# A Strand-Rich Face with Charged Edges: Substitutions in a Nanobody Against a SnoaL-like Protein

How does a small binder hold a surface that is greasy in the middle and charged around the edges? That is the problem posed by this target, a SnoaL-like domain-containing protein from Gammaproteobacteria. The site lies mostly on β-strands, where tyrosine, valine, alanine and methionine offer a broad nonpolar patch. Around it sit arginine, aspartate and histidine, which cost something to bury unless a partner satisfies them.

The binder is a nanobody, a single antibody domain that reaches its target mainly through three loops, CDR1 to CDR3. Each trial below makes one or two substitutions in the baseline, the best design so far. Structures and binding effects alike are computed, not measured, and may be mistaken.

Target sequence: MLSTLTHFHGAIGWKRRLLVLLAVVMAASSPLQADPAGNQAMAIQSGLDGEAARTAIAFQQALRDGNAETARRLLADDVYIYEGKGVERSADEYAHHHMPGDMAFLKSLSFTPLEHRVREAGDMAYSVAKTRLQGQYKGKDIDLISVETLVLARTGNGWKIVHIHWSHG

Starting nanobody: QVQLQESGGGLVQPGGSLRLSCAASGDISNIFFLGWYRQSPGKQRELVATILSFGKTIHVYSVKGRFTISRENAKNAWYLQMNSLKPEDTGVYYCHALFFTLGESWGQGTQVTVSS

Backbone model:
Amino acid sequence: MLSTLTHFHGAIGWKRRLLVLLAVVMAASSPLQADPAGNQAMAIQSGLDGEAARTAIAFQQALRDGNAETARRLLADDVYIYEGKGVERSADEYAHHHMPGDMAFLKSLSFTPLEHRVREAGDMAYSVAKTRLQGQYKGKDIDLISVETLVLARTGNGWKIVHIHWSHG
Amino acid sequence: QVQLQESGGGLVQPGGSLRLSCAASGDISNIFFLGWYRQSPGKQRELVATILSFGKTIHVYSVKGRFTISRENAKNAWYLQMNSLKPEDTGVYYCHALFFTLGESWGQGTQVTVSS
């Protein structure tokens, strides 16, 4: 996710984001809705009870927790990872170059799942997810939607991620 | 739903080669993955090789270096080149794809027999 900060290079007015947040809180207030965003933002979910889904979720969580060992283990050695114009063609390349930046970016953010669908087909699977990321990074307000597609394969000792595509906006 | 039909199976001696073809009834450009499975006598169907979007291929360990998957979008087809065949490669070979909007399709299978 190296390009996330590049696409946010214009320090979009933190004053405008603060005003938006205050307006959202005040406008979304209702007496019963102690969890107005949570109840109103029910995630679209399907296929989340299988082993491929558990692998996808564990990888997402490992990145968010800064657990490099777990994240690396869930990737196939020759995984392809596409984001913007960049590509990594191995898990080691990702782990040494891109992953530390992703983990630093994700560390202080909150994550609201919007959609997560997993489909197993034979020994292959795909996972598609949309997540709203909110918080601050390097003093700048973050509010974006991350879109993730994973392809997973089971070729012996469980599921591994063999392909990743990330985008955001 | 896209229909898949295998061809190219047969009887071959150990060390020989075969090329399997999978013909699809429609466009194969919009896939999550496509590939080949096999079912040996008395065993479950298992992945042999698959190709993903953007051309990445995966081959299971037992066939790596001997089998090669490829695709030809203009012909709505993909292939499995099988070299250095061994008796344990005997089985029914199925082509398989998961299409982005049209769902999952399996072929009916083609027999590969490597004589012992």

Residue numbers simply count along each chain as shown, not by an antibody numbering scheme.

## Trial 1: phenylalanine 32 to leucine

Position 32 is in CDR1, where the binder's Phe32 lies against the target's Tyr126. The substitution keeps the side chain nonpolar but removes its ring. How does phenylalanine 32 to leucine look for binding?

Prediction: Poor; binding deteriorates by a large margin, and the baseline stands. The model finds no placement of Leu32 it can trust, so there are no new contacts to read, and the old one does not explain so steep a drop.

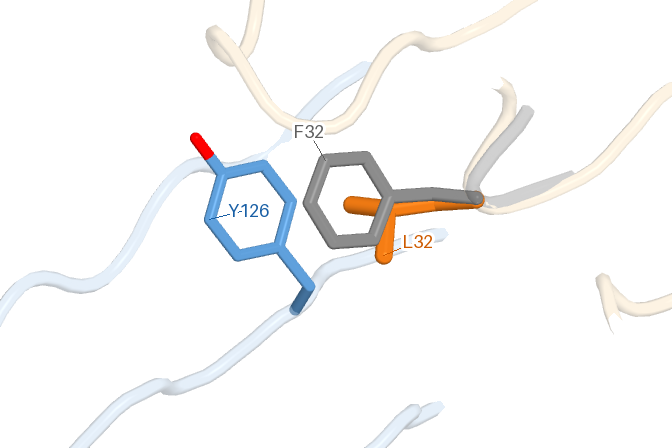
Phenylalanine 32 to leucine, laid onto the earlier design's pose, with the target's Tyr126. The close-ups each come from a single predicted structure, whose polar contacts are dashed; the text counts only contacts that most of the models share.

## Trial 2: phenylalanine 33 to methionine, with leucine 98 to aspartate

The binder's Phe33, in CDR1, touches the target's Ala121, Met124 and Ala125. Its Leu98, in CDR3, touches Arg119, Ala121 and Tyr126. Does this pair improve binding, or is it a liability?

Prediction: It's a liability, and a large one; the baseline is kept. Neither new residue is placed with confidence. Aspartate probably suits the nonpolar part of this patch badly, although its charge could in principle attract Arg119. The two effects cannot be separated.

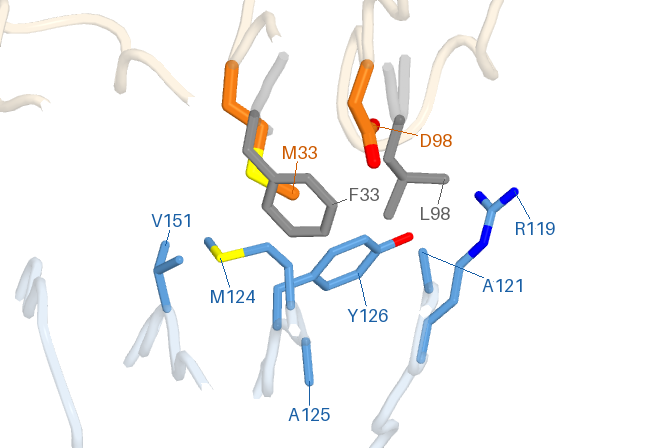
Phenylalanine 33 to methionine and leucine 98 to aspartate, near the target's Arg119, Ala121, Met124, Ala125, Tyr126 and Val151.

## Trial 3: leucine 98 to methionine, with leucine 102 to phenylalanine

Both positions are in CDR3. Leu98 has the contacts just described, while Leu102 has no steady contact with the target. For this double variant, what is the direction of any change in binding?

Prediction: Upward; binding improves, and the pair becomes the new baseline. Met98 keeps Arg119 and Tyr126 but gives up Ala121, and Phe102 still has no lasting contact. Elsewhere, the binder's Phe32 gains the target's Val128 and Thr149, and the Tyr37 side chain hydrogen-bonds to the backbone of Ala121. A small resettling of the loops may be responsible, but credit belongs to the pair.

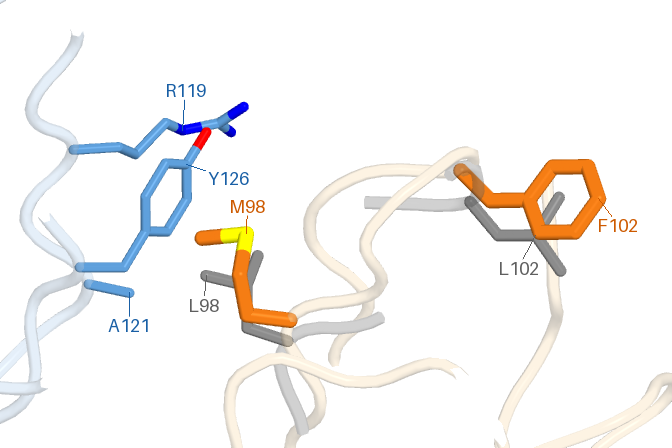
Leucine 98 to methionine and leucine 102 to phenylalanine, with the target's Arg119, Ala121 and Tyr126.

## Trial 4: phenylalanine 32 to valine, with phenylalanine 99 to leucine

Phe32 now touches the target's Tyr126, Val128 and Thr149. Phe99, in CDR3, has no steady contact. How does the combination look for binding?

Prediction: Poor; binding deteriorates, and the baseline is unchanged. Val32 keeps only Tyr126, while the binder's Phe100 takes up Val128 and Thr149. Hydrogen bonds from Tyr37 and Leu47 to the target's Asp123 disappear. Those losses may matter, but this trial cannot say which substitution is to blame.

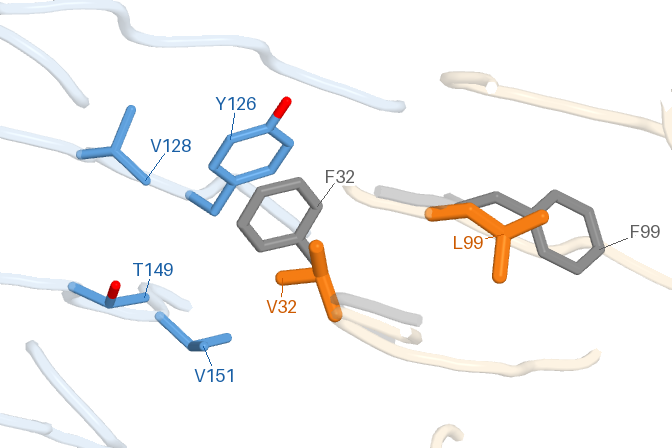
Phenylalanine 32 to valine and phenylalanine 99 to leucine, with the target's Tyr126, Val128, Thr149 and Val151.

## Trial 5: phenylalanine 33 to leucine, with lysine 56 to glycine

Phe33 covers the target's Ala121, Met124, Ala125, Tyr126 and Val151. Lys56, in CDR2, forms a salt bridge with Asp78, hydrogen-bonds to its backbone and lies along Tyr80. Does this pair improve binding, or is it a liability?

Prediction: It's a liability, again a large one, and the design is not carried forward. No trustworthy pose emerges for either residue. Glycine has no side chain with which to answer Asp78's charge, a likely part of the damage, though the loss of Phe33's ring came with it.

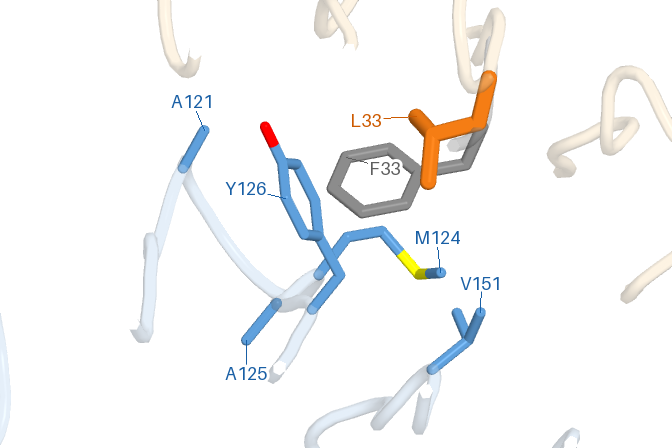
Phenylalanine 33 to leucine, with the target's Ala121, Met124, Ala125, Tyr126 and Val151.

## Trial 6: threonine 50 to serine, with methionine 98 to leucine

Thr50, in CDR2, touches the target's Met124; Met98 touches Arg119 and Tyr126. The second substitution restores the starting residue. For this variant, what is the direction of any change in binding?

Prediction: Downward; binding deteriorates, and the baseline holds. Ser50 still meets Met124, and Leu98 regains Ala121 alongside Arg119 and Tyr126. The binder's Phe32 loses Val128 and Thr149, and Tyr37 loses its hydrogen bond to Ala121. Contacts are traded rather than simply lost, so they do not settle the cause.

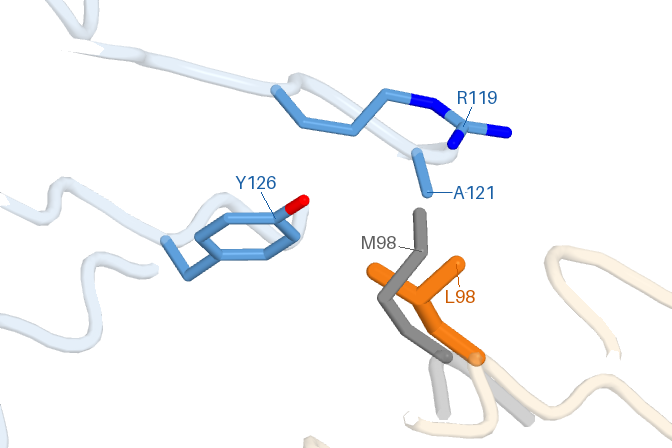
Methionine 98 to leucine, with the target's Arg119, Ala121 and Tyr126.

## Trial 7: phenylalanine 100 to proline

Phe100 sits in CDR3 without a steady target contact in the baseline. Proline is smaller and stiffens the backbone. How does phenylalanine 100 to proline look for binding?

Prediction: Unremarkable, with binding about unchanged; the baseline stays. Pro100 makes no steady contact either, which suggests that little was at stake here in this pose.

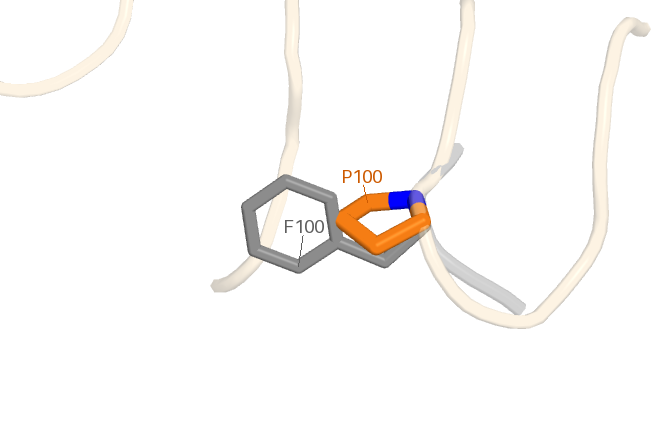
Phenylalanine 100 to proline, with no target residue close enough to be drawn.

## Trial 8: isoleucine 28 to valine

Ile28 is in CDR1 and does not touch the target steadily. The substitution trims a nonpolar side chain slightly. Does it improve binding, or is it a liability?

Prediction: It's a liability, and a large one, so the baseline remains. Val28 makes no steady contact either. Among the neighbors, Phe33 loses the target's Ala125 and Tyr37 loses its hydrogen bond to the backbone of Asp123, while Phe32, Ile58 and Phe102 each gain a contact. This mixed picture does not explain so large a fall.

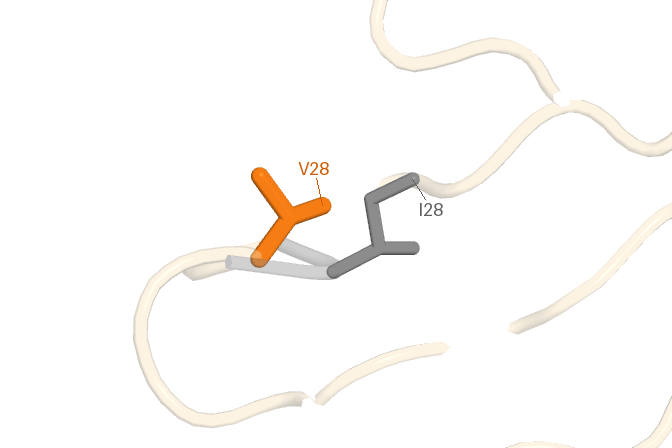
Isoleucine 28 to valine, with no target residue close enough to be drawn.

## Trial 9: phenylalanine 32 to valine

This substitution returns without its earlier partner. Phe32 touches the target's Tyr126, Val128 and Thr149. For this variant, what is the direction of any change in binding?

Prediction: Upward; binding improves, and Val32 joins the baseline. Valine keeps only Tyr126, but CDR3 gains: the backbone of Phe100 hydrogen-bonds to Tyr126, and Phe102 reaches Arg117 and Val118. The smaller side chain may leave CDR3 more room. Trial 4 differed only by also having Leu99, so replacing Phe99 looks harmful in this setting, even though it lacks a steady contact.

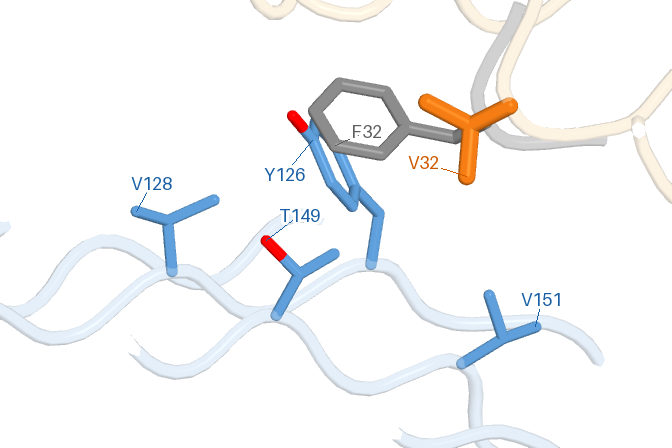
Phenylalanine 32 to valine, with the target's Tyr126, Val128, Thr149 and Val151.

## Trial 10: valine 32 to leucine, with phenylalanine 102 to leucine

Val32 touches the target's Tyr126. Phe102 now spans Arg117, Val118, Arg119, Tyr126 and Val128, and its backbone hydrogen-bonds to Arg119. How does this pair look for binding?

Prediction: Poor; binding deteriorates by a large margin, and the baseline stands. Neither leucine can be placed reliably. Losing the broad ring at 102 may contribute, but the shared result cannot be divided between the positions.

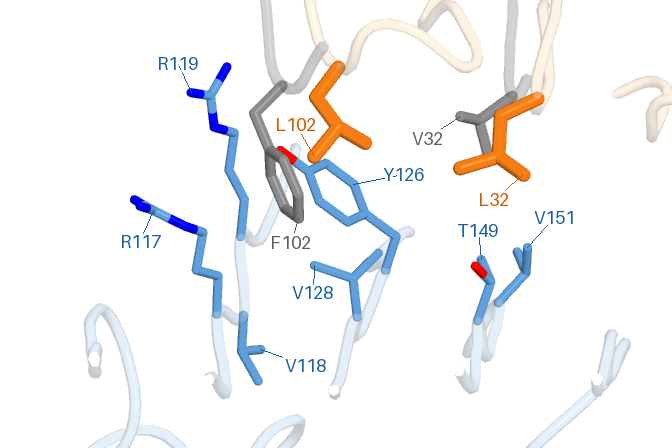
Valine 32 to leucine and phenylalanine 102 to leucine, with the target's Arg117, Val118, Arg119, Tyr126, Val128, Thr149 and Val151.

## Trial 11: valine 32 to phenylalanine, with phenylalanine 102 to leucine

Here both positions return to their starting residues, giving up the contacts listed in the previous trial. Does the pair improve binding, or is it a liability?

Prediction: It's a liability; binding deteriorates, and the baseline is kept. Phe32 recovers the target's Val128 and Thr149 beside Tyr126, but Leu102 has no steady contact, and Phe100's backbone hydrogen bond to Tyr126 is gone. Leucine's smaller, ringless side chain may be unable to cover what Phe102 covered.

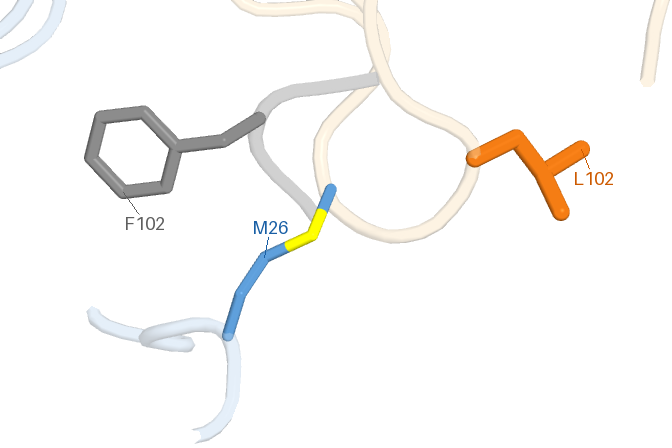
Phenylalanine 102 to leucine, with the old binder laid onto the new pose and the target's Met26 drawn.

## Trial 12: lysine 56 to serine

Lys56 forms a salt bridge with the target's Asp78 and rests against Tyr80. Serine is short and uncharged. For this variant, what is the direction of any change in binding?

Prediction: Downward; binding deteriorates by a large margin, and Lys56 stays. Ser56 still touches Tyr80 but cannot form the salt bridge, probably leaving Asp78's charge poorly answered. The salt bridge between the binder's Glu104 and the target's Arg119 is lost too.

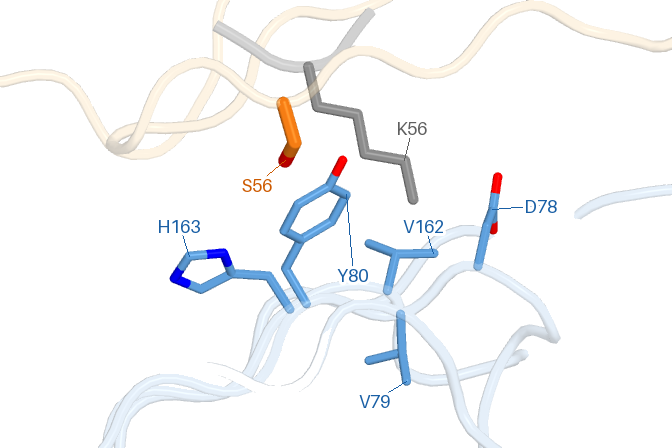
Lysine 56 to serine, with the target's Asp78, Val79, Tyr80, Val162 and His163.

## Trial 13: phenylalanine 54 to histidine

Phe54, in CDR2, touches the target's Tyr80, Tyr82 and His163. Histidine is also aromatic, but more polar. How does phenylalanine 54 to histidine look for binding?

Prediction: Unremarkable, with binding about unchanged; the baseline keeps Phe54. His54 holds all three contacts and adds a hydrogen bond to His163. Retaining an aromatic ring likely preserves the fit, while the extra bond brings no clear predicted gain.

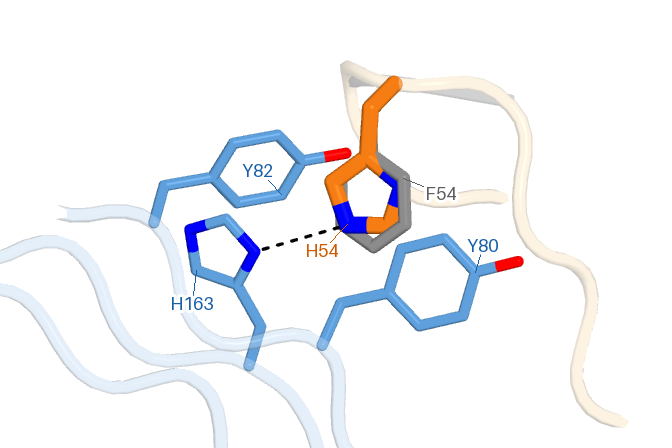
Phenylalanine 54 to histidine, with the target's Tyr80, Tyr82 and His163.

## Trial 14: threonine 50 to isoleucine

Thr50 touches the target's Met124. Isoleucine is also branched, but larger and without the hydroxyl. Does this substitution improve binding, or is it a liability?

Prediction: It's a liability, and a large one; Thr50 remains. Ile50 still meets Met124, yet the binder's Phe33 loses Ala125. The added bulk may disturb its surroundings, though the contacts only hint at this.

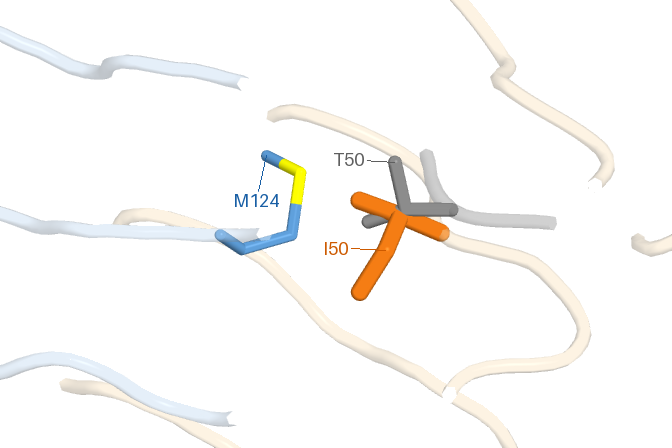
Threonine 50 to isoleucine, with the target's Met124.

## Trial 15: phenylalanine 54 to tryptophan

Phe54 again starts from the target's Tyr80, Tyr82 and His163. Tryptophan is aromatic too, but bigger. For this variant, what is the direction of any change in binding?

Prediction: Downward; binding deteriorates, and Phe54 stays. Trp54 keeps His163 but loses both tyrosines, perhaps because its larger ring system does not fit the same space.

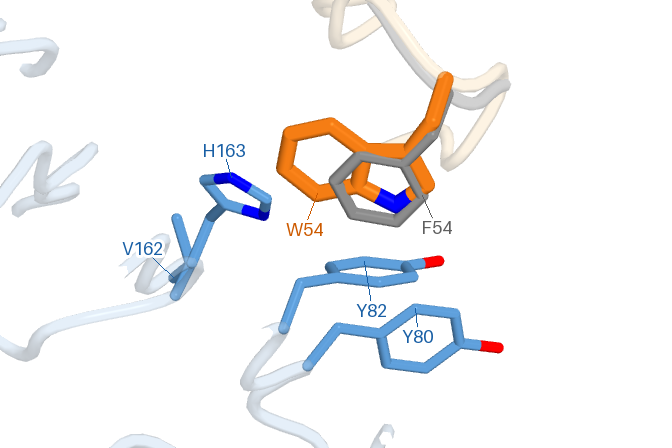
Phenylalanine 54 to tryptophan, with the target's Tyr80, Tyr82, Val162 and His163.

## The best design

The overall best is the baseline set in trial 9: the starting nanobody with Val32, Met98 and Phe102. It is predicted to bind far better than the start, with moderate confidence in its modelled interface.

Final sequence: QVQLQESGGGLVQPGGSLRLSCAASGDISNIVFLGWYRQSPGKQRELVATILSFGKTIHVYSVKGRFTISRENAKNAWYLQMNSLKPEDTGVYYCHAMFFTFGESWGQGTQVTVSS

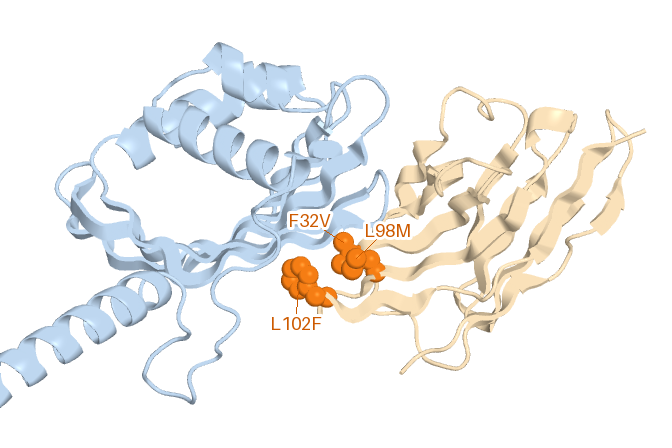
The whole complex, target pale blue and binder pale orange, with the side chains that differ from the start as orange spheres.

## What this target wants from a binder

The predictions favor a positive charge at position 56, facing the target's Asp78. Serine alone is costly there, and glycine fails in company. Glu104 offers the matching idea at Arg119, though no trial changes it.

At position 32 they favor valine over phenylalanine, and leucine does badly in both its trials, once alone. Position 54 suits a single aromatic ring of modest size: phenylalanine and histidine look equivalent, tryptophan too large. Threonine is the safer choice at 50, where isoleucine is harmful; serine was seen only in a losing pair.

In CDR3, the evidence leans toward methionine at 98 and phenylalanine at 102, but both were always tested with other changes. The same doubt covers Phe33, whose two replacements each failed alongside another substitution. Position 100 tolerated proline before Val32 arrived, and was not retested afterward.

The predictions advise against treating residues without contacts as free to change: Ile28 and Phe99 both appear to matter. They also advise against judging a substitution by its own contacts alone, since Val32 touches less than Phe32 and still comes out ahead.